# Changing a nanobody against Cas2

The target is the archaeal CRISPR-associated endoribonuclease Cas2.

Target sequence: MIKLYVVLAYDVQFNRTNIFKTFCRQYLTWVQNSVFEGELKPTQFTILKDTLEDMIIEGENVRIWAIEDKKMLQLTCIGDSTPEKSNFI

Starting nanobody, numbered sequentially along the chain: EVQLQASGGGLVQPGGSLRLSCAASGIISGLLQMSWYRQAPGKQREVVATIDSGGDLYYQDSVEGRFTISRDMAKNTVYLQMNSLKPEDTAVYFCNAEILRRRTVPYWGQGTQVTVSS

Modelled complex:
């Protein structure tokens, strides 16, 4: 089954960030402030997109990057990169 | 349909405390979060505190450390404990619920007046 490597970033109202974090972490791994990443089946990706479309309100947005082969994506991390232990509230 | 019943407002001296309650009734499946908003005379309505369905919290900077939002899941009731009240906290307070239907739908309770006299 083909999987997509997905990077997702959202820009939502401050008091709504937690509902987006809670939803996105069901599918993806939290990276940092409003940024998630991970591998998804095409059916999971469709559900993610459709649900986020229904959740946003005027003035909010979500950007999603998807690639079939994550080895084509070059990740560089500068600074401390252990967000998963410290940032789920 | 969802109905929100807010209560607990009143008159209090600076430094005092009040506890607001918001009881939700009706079909709450799809509940994303519940919030307290406030509106002072001549000001725009602003969010004060939010609790999401997973229990995560948000506070406006001006109330953090003084106000506590909490939820009683058995009663479908959200509370706002307001401590160390200041005159600038004087406002009408509104309960809000955001529920995911085919889109996010907001529901509002009636306002309850909080007055902090100087």

All structures and binding outcomes here come from prediction, not measurement.

## Leu57Ile and Leu100Phe

The starting nanobody is our first reference. Its Leu57, in CDR2, grazes target Asn18, while Leu100, in CDR3, rests against the target's helical Asp54 and Met55. When Leu57Ile and Leu100Phe are introduced, predicted binding is greatly weakened. The design cannot be placed reliably, so no contacts explain the loss, and the reference stands.

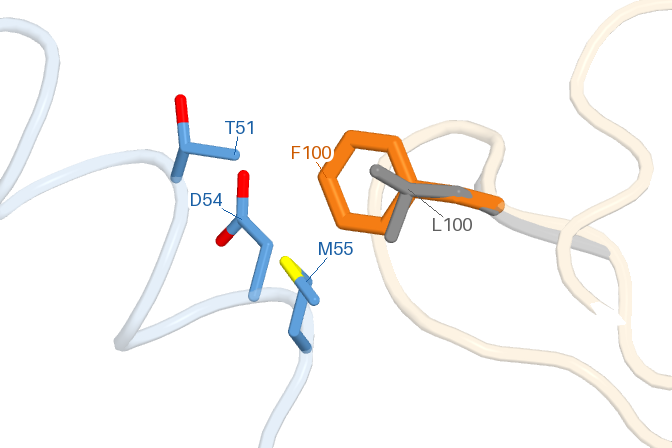
Leu100Phe overlaid on the reference pose, with the old side chain gray, the new one orange, and target Thr51, Asp54 and Met55 blue. Throughout, dashed lines are the polar contacts of just the one model drawn; the description keeps to bonds found in a majority of the models.

## Tyr58Arg and Thr104Ser

Tyr58 in CDR2 lies against the target's loop residues Phe14 and Asn15. Thr104 in CDR3 hydrogen-bonds to the backbone of target Asp54 and Met55 and touches Ile57. Changing them to arginine and serine loosens the predicted hold. The binding geometry becomes uncertain; losing either the aromatic ring or the threonine methyl could cost packing. We keep the reference.

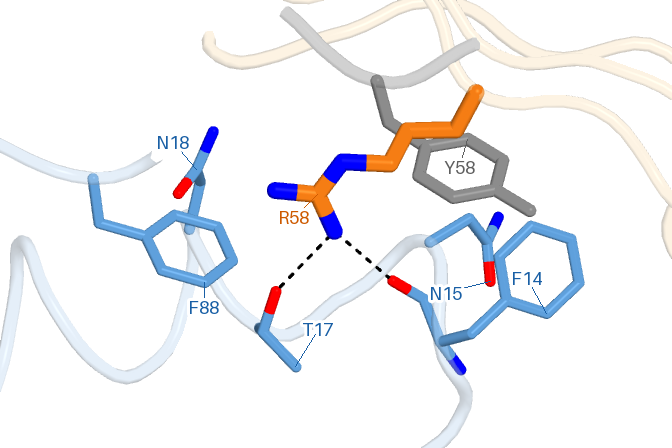
Tyr58Arg beside target Phe14, Asn15 and Asn18.

## Asp52Lys and Leu100Phe

Asp52 in CDR2 contacts target Ile19, and Leu100 meets target Asp54 and Met55. With Asp52Lys and Leu100Phe, the nanobody is predicted to grip far worse, and neither change is kept. No dependable pose emerges. Phe100 recurs, but its partner reverses a charge, so the blame cannot be assigned.

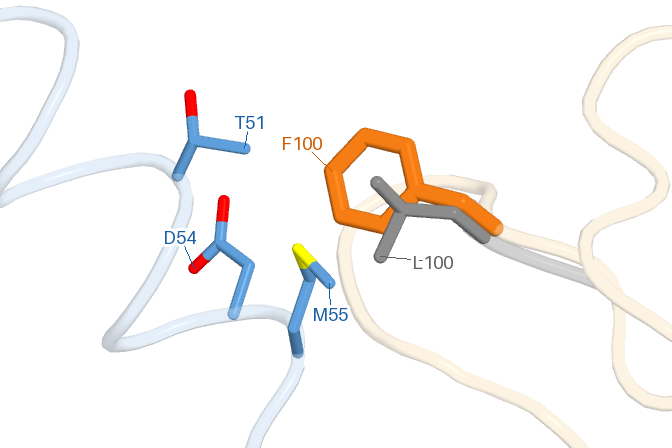
Leu100Phe overlaid on the reference pose near target Thr51, Asp54 and Met55.

## Leu32Ile and Ser35Glu

In CDR1, Leu32 leans on target Ile19 and Ser35 just reaches target Asn15. Following Leu32Ile and Ser35Glu, the modelled complex is much less stable, and we discard the pair. The placement is unreliable, though a long, charged glutamate may be hard to accommodate where serine sat.

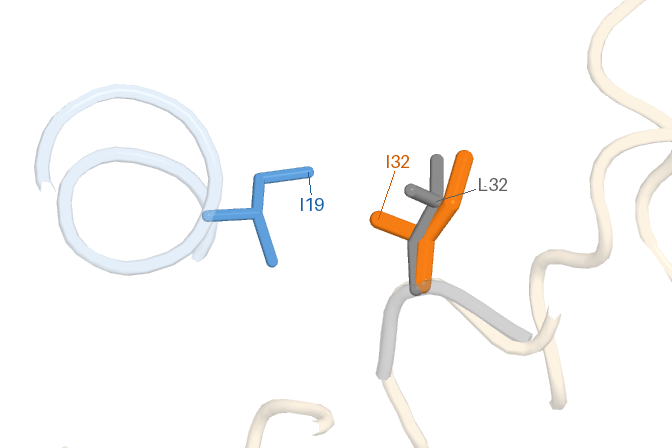
Leu32Ile overlaid on the reference pose beside target Ile19.

## Gln33Leu and Asp56Asn

Gln33 in CDR1 hydrogen-bonds to the backbone of target Asn15 and lies along Arg16; Asp56 in CDR2 touches target Asn18. When Gln33Leu and Asp56Asn are introduced, predicted binding improves, and this becomes the reference.

Leu33 only brushes target Asn15, Arg16 and Ile19, while Asn56 stays against Asn18. The binder's Tyr58 gains a hydrogen bond to that same asparagine, and framework Val47 shifts from target Asn15 to Phe14. Removing the charge at 56 may suit this neutral polar patch, or the whole face may seat better; the changes cannot be credited separately.

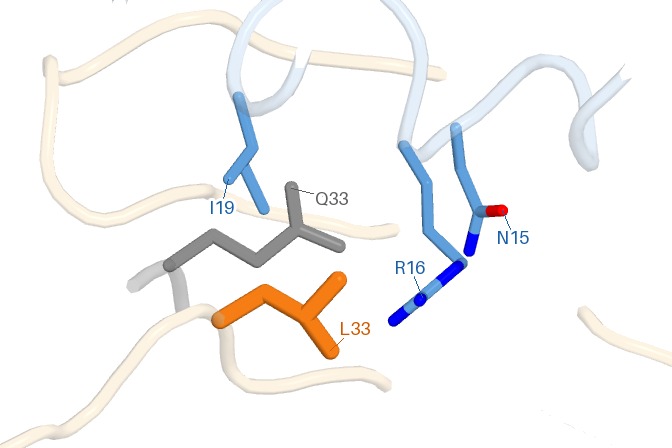
Gln33Leu beside target Asn15, Arg16 and Ile19.

## Leu32Ile and Leu33Val

Leu32 sits against target Ile19, and Leu33 lightly touches target Asn15, Arg16 and Ile19. Swapping them for isoleucine and valine makes the computed hold far looser, so both leucines stay. There is no trustworthy pose. Both replacements branch close to the backbone, which might alter how CDR1 lies despite preserving its hydrophobicity.

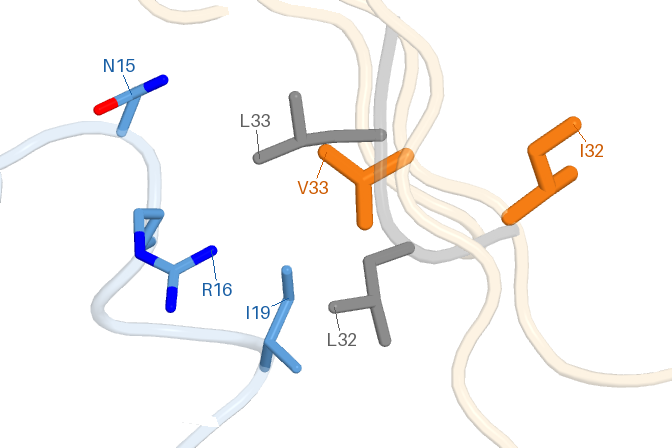
Leu33Val and Leu32Ile near target Asn15, Arg16 and Ile19.

## Thr50Gly and Leu100Trp

Thr50 in CDR2 touches and hydrogen-bonds to target Asn15, while Leu100 covers target Asp54 and Met55. With Thr50Gly and Leu100Trp, the nanobody is predicted to grip better, and we carry both forward.

Gly50 makes no lasting contact, and Trp100 takes over leucine's partners. Binder Leu33 now settles against target Asn15, Ser35 hydrogen-bonds to it, and framework Tyr37 hydrogen-bonds to target Gln13. Binder Leu32 and Asp52 ease off target Ile19, and Thr104 loses a hydrogen bond to target Asp54, although their main-chain pairing survives. Glycine plausibly makes room for the target loop while the indole offers the helix a broader surface, but either could dominate.

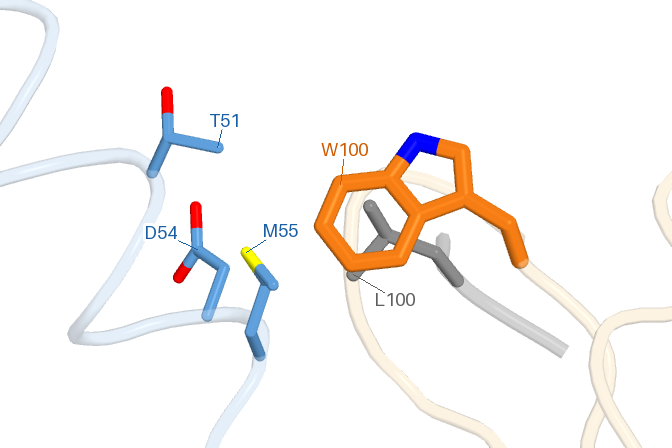
Leu100Trp beside target Thr51, Asp54 and Met55.

## Asp52His and Thr104Lys

Asp52 now only skims target Asn18, whereas Thr104 still ties CDR3 to target Asp54, Met55 and Ile57. Following Asp52His and Thr104Lys, the predicted complex is much less stable, and the reference is unchanged. The pose is unresolved. Lysine may fit poorly where the backbones approach closely, though histidine could also contribute.

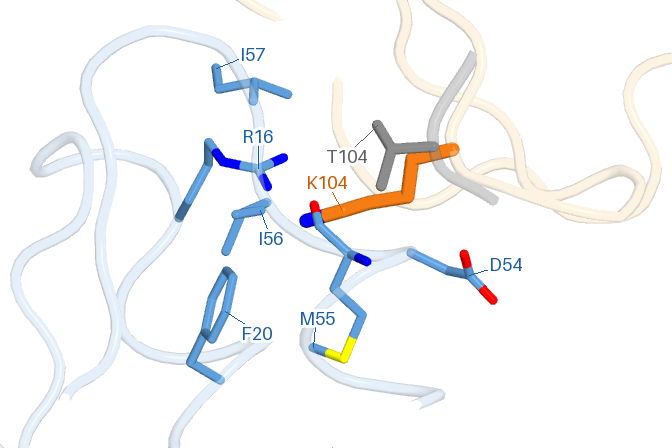
Thr104Lys overlaid on the reference pose near target Arg16, Asp54, Met55 and Ile57.

## Asn56Asp and Tyr58Asp

Asn56 touches target Asn18, and Tyr58 hydrogen-bonds to it while covering target Phe14 and Asn15. When both become aspartate, predicted binding is greatly weakened, and we keep neither. No clear docking remains. The starting nanobody accommodated Asp56, so I suspect mainly the loss of the tyrosine ring, or the two nearby negative charges.

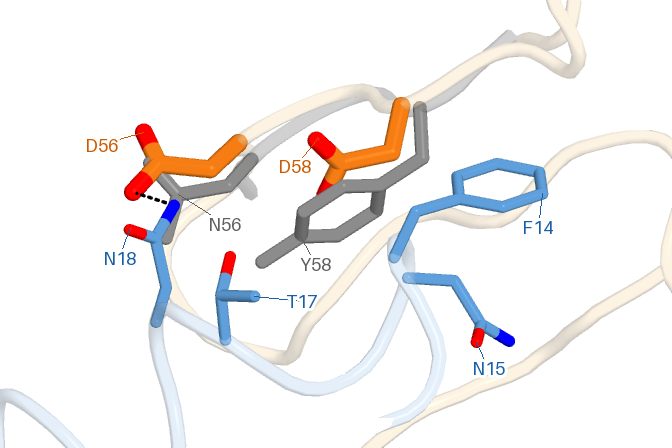
Tyr58Asp and Asn56Asp near target Phe14, Asn15 and Asn18.

## Tyr58Trp and Tyr59Lys

Tyr58 spans target Phe14, Asn15 and Asn18; its CDR2 neighbour Tyr59 has only a glancing contact with Phe14. Tyr58Trp with Tyr59Lys leaves the modelled hold far looser, and the tyrosines remain. The design has no well-defined placement. An aromatic ring at 58 may be insufficient without tyrosine's shape and hydroxyl, but Lys59 confounds that reading.

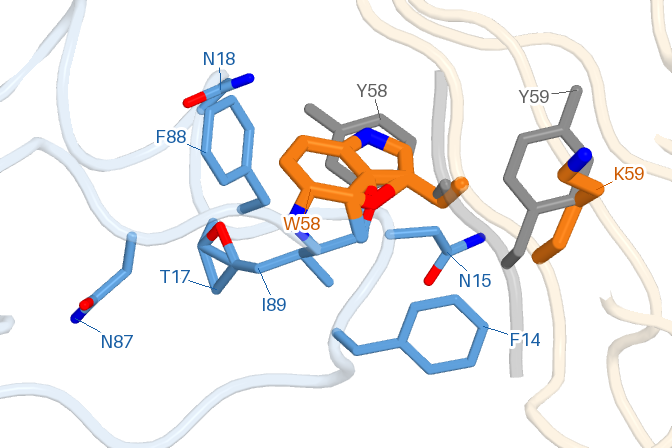
Tyr58Trp and Tyr59Lys near target Phe14, Asn15 and Asn18.

## Ser35Arg and Arg103Leu

Ser35 hydrogen-bonds to target Asn15, and Arg103 in CDR3 lies against target Asp54. With Ser35Arg and Arg103Leu, the predicted grip is far worse, so the reference holds. Without a credible pose we can only infer that arginine crowds the serine's site, or that leucine is a poorer neighbour for the acidic aspartate.

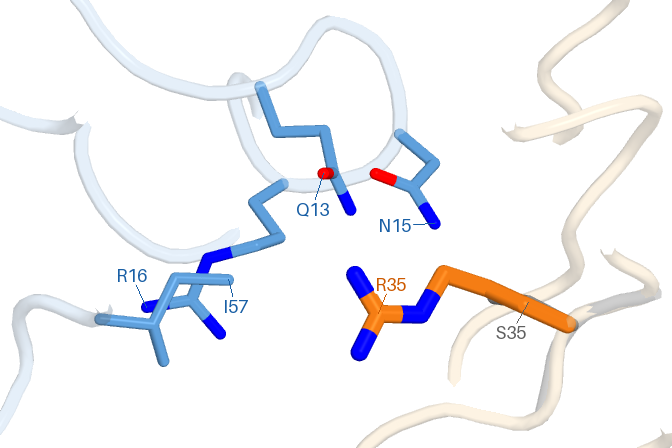
Ser35Arg overlaid on the reference pose near target Gln13, Asn15 and Arg16.

## Asp52Tyr and Thr104Ala

Asp52 is marginally in contact with target Asn18; Thr104 engages target Asp54, Met55 and Ile57. Following Asp52Tyr and Thr104Ala, the computed complex is much less stable, and both are dropped. Its arrangement is uncertain. Alanine can still pair through its backbone but lacks threonine's hydroxyl and bulk, and tyrosine's size could be a separate problem.

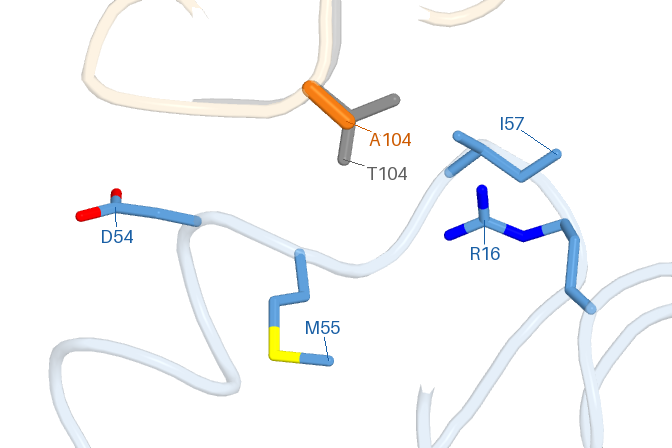
Thr104Ala overlaid on the reference pose near target Asp54, Met55 and Ile57.

## Glu98Gln and Pro106Gln

In CDR3, Glu98 lies against target Arg16 and forms a salt bridge with it, while Pro106 has no consistent partner. When both become glutamine, predicted binding improves, giving a new reference.

Gln98 keeps the packing and hydrogen-bonds to target Arg16, and Gln106 just reaches target Ile57. The salt bridge thus appears dispensable. A neutral amide may be cheaper to bury, or replacing proline may relax the loop; the contacts alone do not explain the gain.

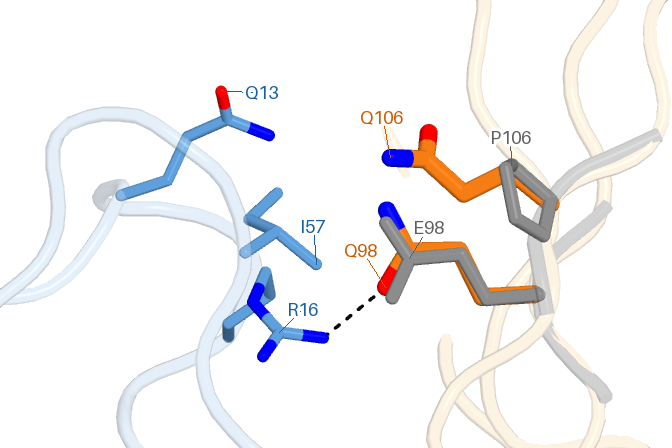
Glu98Gln and Pro106Gln near target Gln13, Arg16 and Ile57.

## Leu33Asn and Trp100Leu

Leu33 rests on target Asn15 and Arg16, and Trp100 on target Asp54 and Met55. Changing them to asparagine and leucine makes the expected hold far looser, and we retain the reference.

Asn33 only grazes its partners, and Leu100 keeps target Asp54 but loses Met55. Binder Asp52 returns to target Ile19, and Tyr58 and Thr104 add hydrogen bonds to the backbone of target Asn18 and Asp54, respectively. These apparently cannot make up for thinner packing at the changed positions.

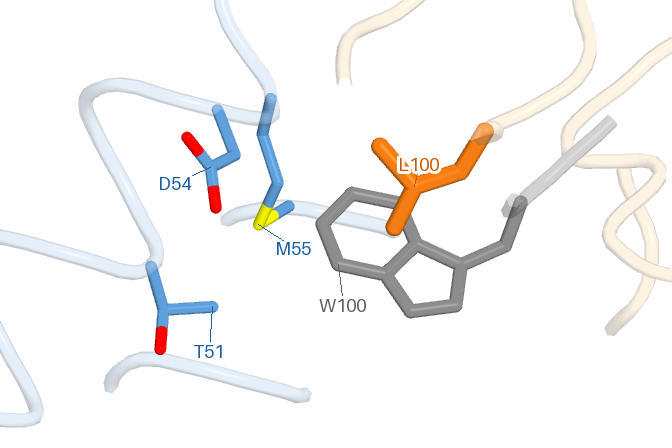
Trp100Leu beside target Thr51, Asp54 and Met55.

## Leu32Phe and Arg103Leu

Leu32 lies at the edge of contact with target Ile19, and Arg103 flanks target Asp54. With Leu32Phe and Arg103Leu, the nanobody is predicted to grip far worse, and the pair is set aside.

Both new residues touch those partners only faintly. Binder Trp100 leaves target Asp54 and gains Ile19, and Thr104 loses its hydrogen bonds to the Asp54 and Met55 backbone. New contacts from binder Leu31 to target Ile19 and binder Gln60 to target Phe14 do not compensate. The likely cost is CDR3 slipping off the helix.

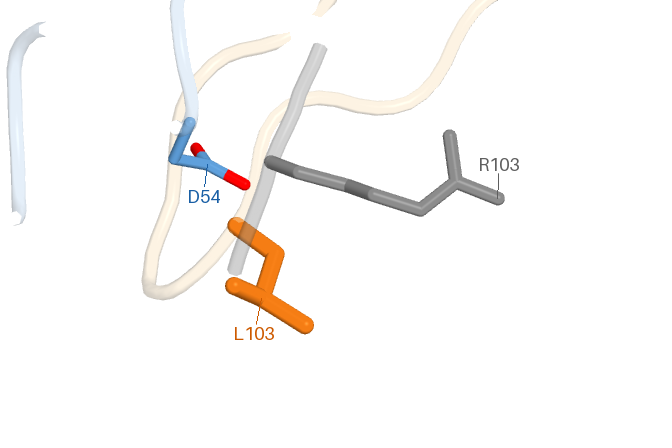
Arg103Leu beside target Asp54.

## Leu32His and Arg103Phe

Again we start from Leu32 brushing target Ile19 and Arg103 against target Asp54. Following Leu32His and Arg103Phe, the modelled complex is much less stable, so the reference stays. No convincing pose is found. The result fits a preference for positive charge beside the aspartate, but Arg103 has never changed alone.

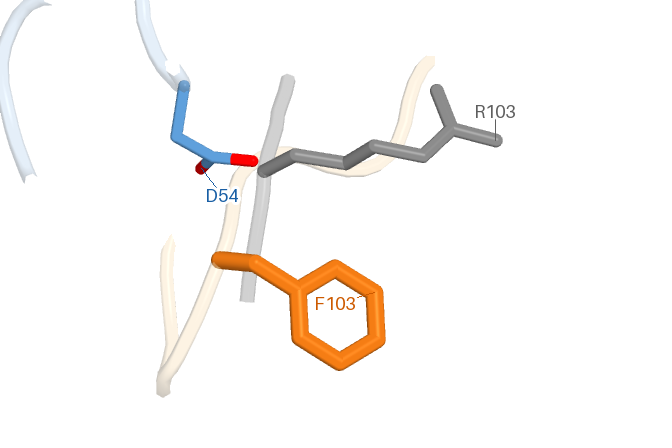
Arg103Phe beside target Asp54.

## Gly54Glu and Trp100Phe

The binder's Gly54, in CDR2, makes no regular contact, while Trp100 covers the target's Asp54 and Met55. When Gly54Glu and Trp100Phe are introduced, predicted binding is weakened, and neither is adopted.

Binder Glu54 hydrogen-bonds to target Thr22, Phe100 retains tryptophan's partners, and Leu32 regains target Ile19. The contacts offer no obvious explanation. The smaller ring may cover less surface, or the loop may miss glycine's flexibility.

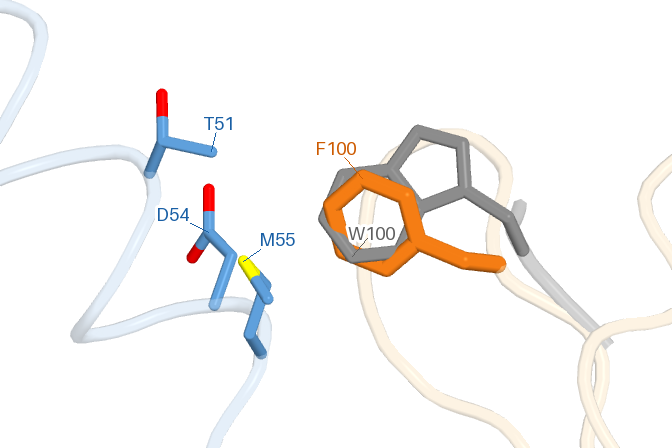
Trp100Phe beside target Thr51, Asp54 and Met55.

## Ser35Ile and Tyr58Met

Ser35 hydrogen-bonds to target Asn15; Tyr58 lies over target Phe14 and Asn15 and bonds to Asn18. Replacing them with isoleucine and methionine leaves the predicted hold far looser, and the reference is kept. The pose is indeterminate, but neither side chain can supply the hydroxyl that probably suits these asparagines.

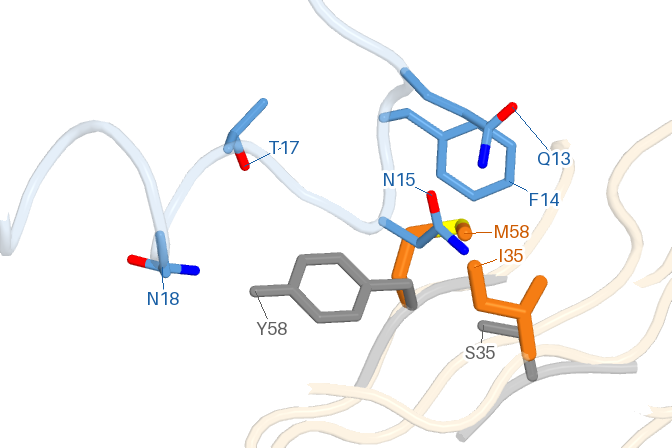
Tyr58Met and Ser35Ile overlaid on the reference pose near target Phe14, Asn15 and Asn18.

## Trp100Tyr and Thr104Asn

Trp100 and Thr104 both engage target Asp54 and Met55, with Thr104 also touching Ile57. With Trp100Tyr and Thr104Asn, the computed grip is far worse, and both are rejected.

Tyr100 only brushes target Thr51. Asn104 preserves the hydrogen bonds but leans on target Met55 instead of Ile57. Binder Leu32 gains target Ile19 and Gln60 gains target Phe14, while binder Leu33 loses target Arg16 and Asn56 loses target Asn18. Hydrogen bonds at 104 seem insufficient once the surrounding packing shifts.

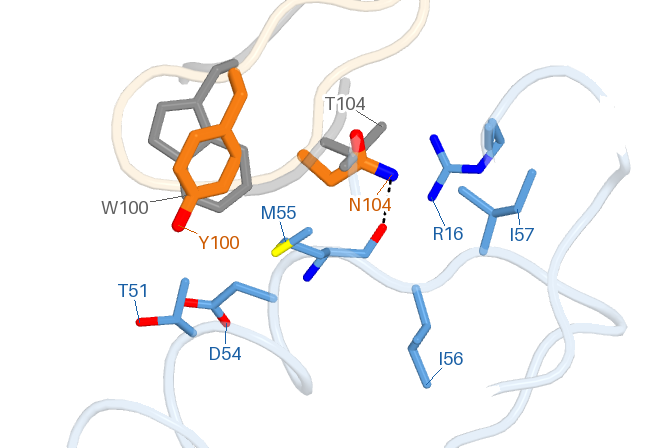
Thr104Asn and Trp100Tyr near target Thr51, Asp54, Met55 and Ile57.

## What Cas2 wants from a binder

The best design carries Gln33Leu, Thr50Gly, Asp56Asn, Glu98Gln, Leu100Trp and Pro106Gln. It is predicted to bind far better than the starting nanobody, with a confidently modelled interface.

Its sequence: EVQLQASGGGLVQPGGSLRLSCAASGIISGLLLMSWYRQAPGKQREVVAGIDSGGNLYYQDSVEGRFTISRDMAKNTVYLQMNSLKPEDTAVYFCNAQIWRRRTVQYWGQGTQVTVSS

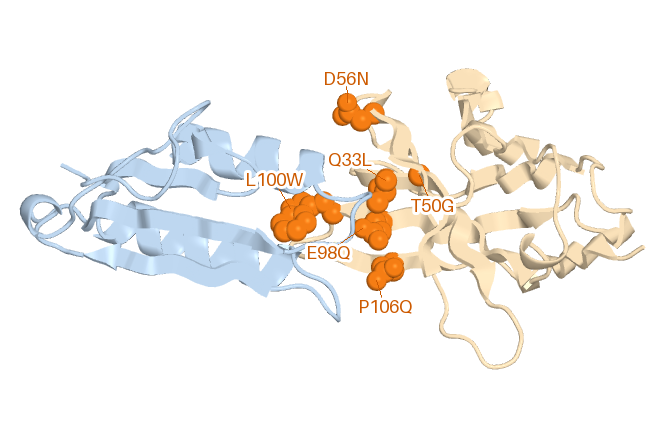
The final complex, with the target pale blue, the binder pale orange and the changed side chains as orange spheres.

Along the target's Gln13 to Asn18 stretch, the predictions favor neutral hydrogen-bonding groups set among packing surfaces. Binder Ser35 bonds to target Asn15, Tyr37 to Gln13, Tyr58 to Asn18 and Gln98 to Arg16. The binder's Leu33, Val47, Asn56 and Tyr58 ring supply packing, with Gly50 perhaps leaving room.

At target Asp54, Met55 and Ile57, they favor a broad tryptophan at binder position 100, arginine at 103, and a compact threonine at 104 that combines backbone pairing with side-chain contact.

They argue against enlarging Ser35, shrinking Trp100, putting hydrophobic residues at 103, or replacing Tyr58 or Thr104. Even the peripheral Leu32 and Asp52 were never changed in an improved design. Because all changes came in pairs, these preferences are inferences, but together they suggest that extra contacts at the rim are worth less than keeping both target patches engaged.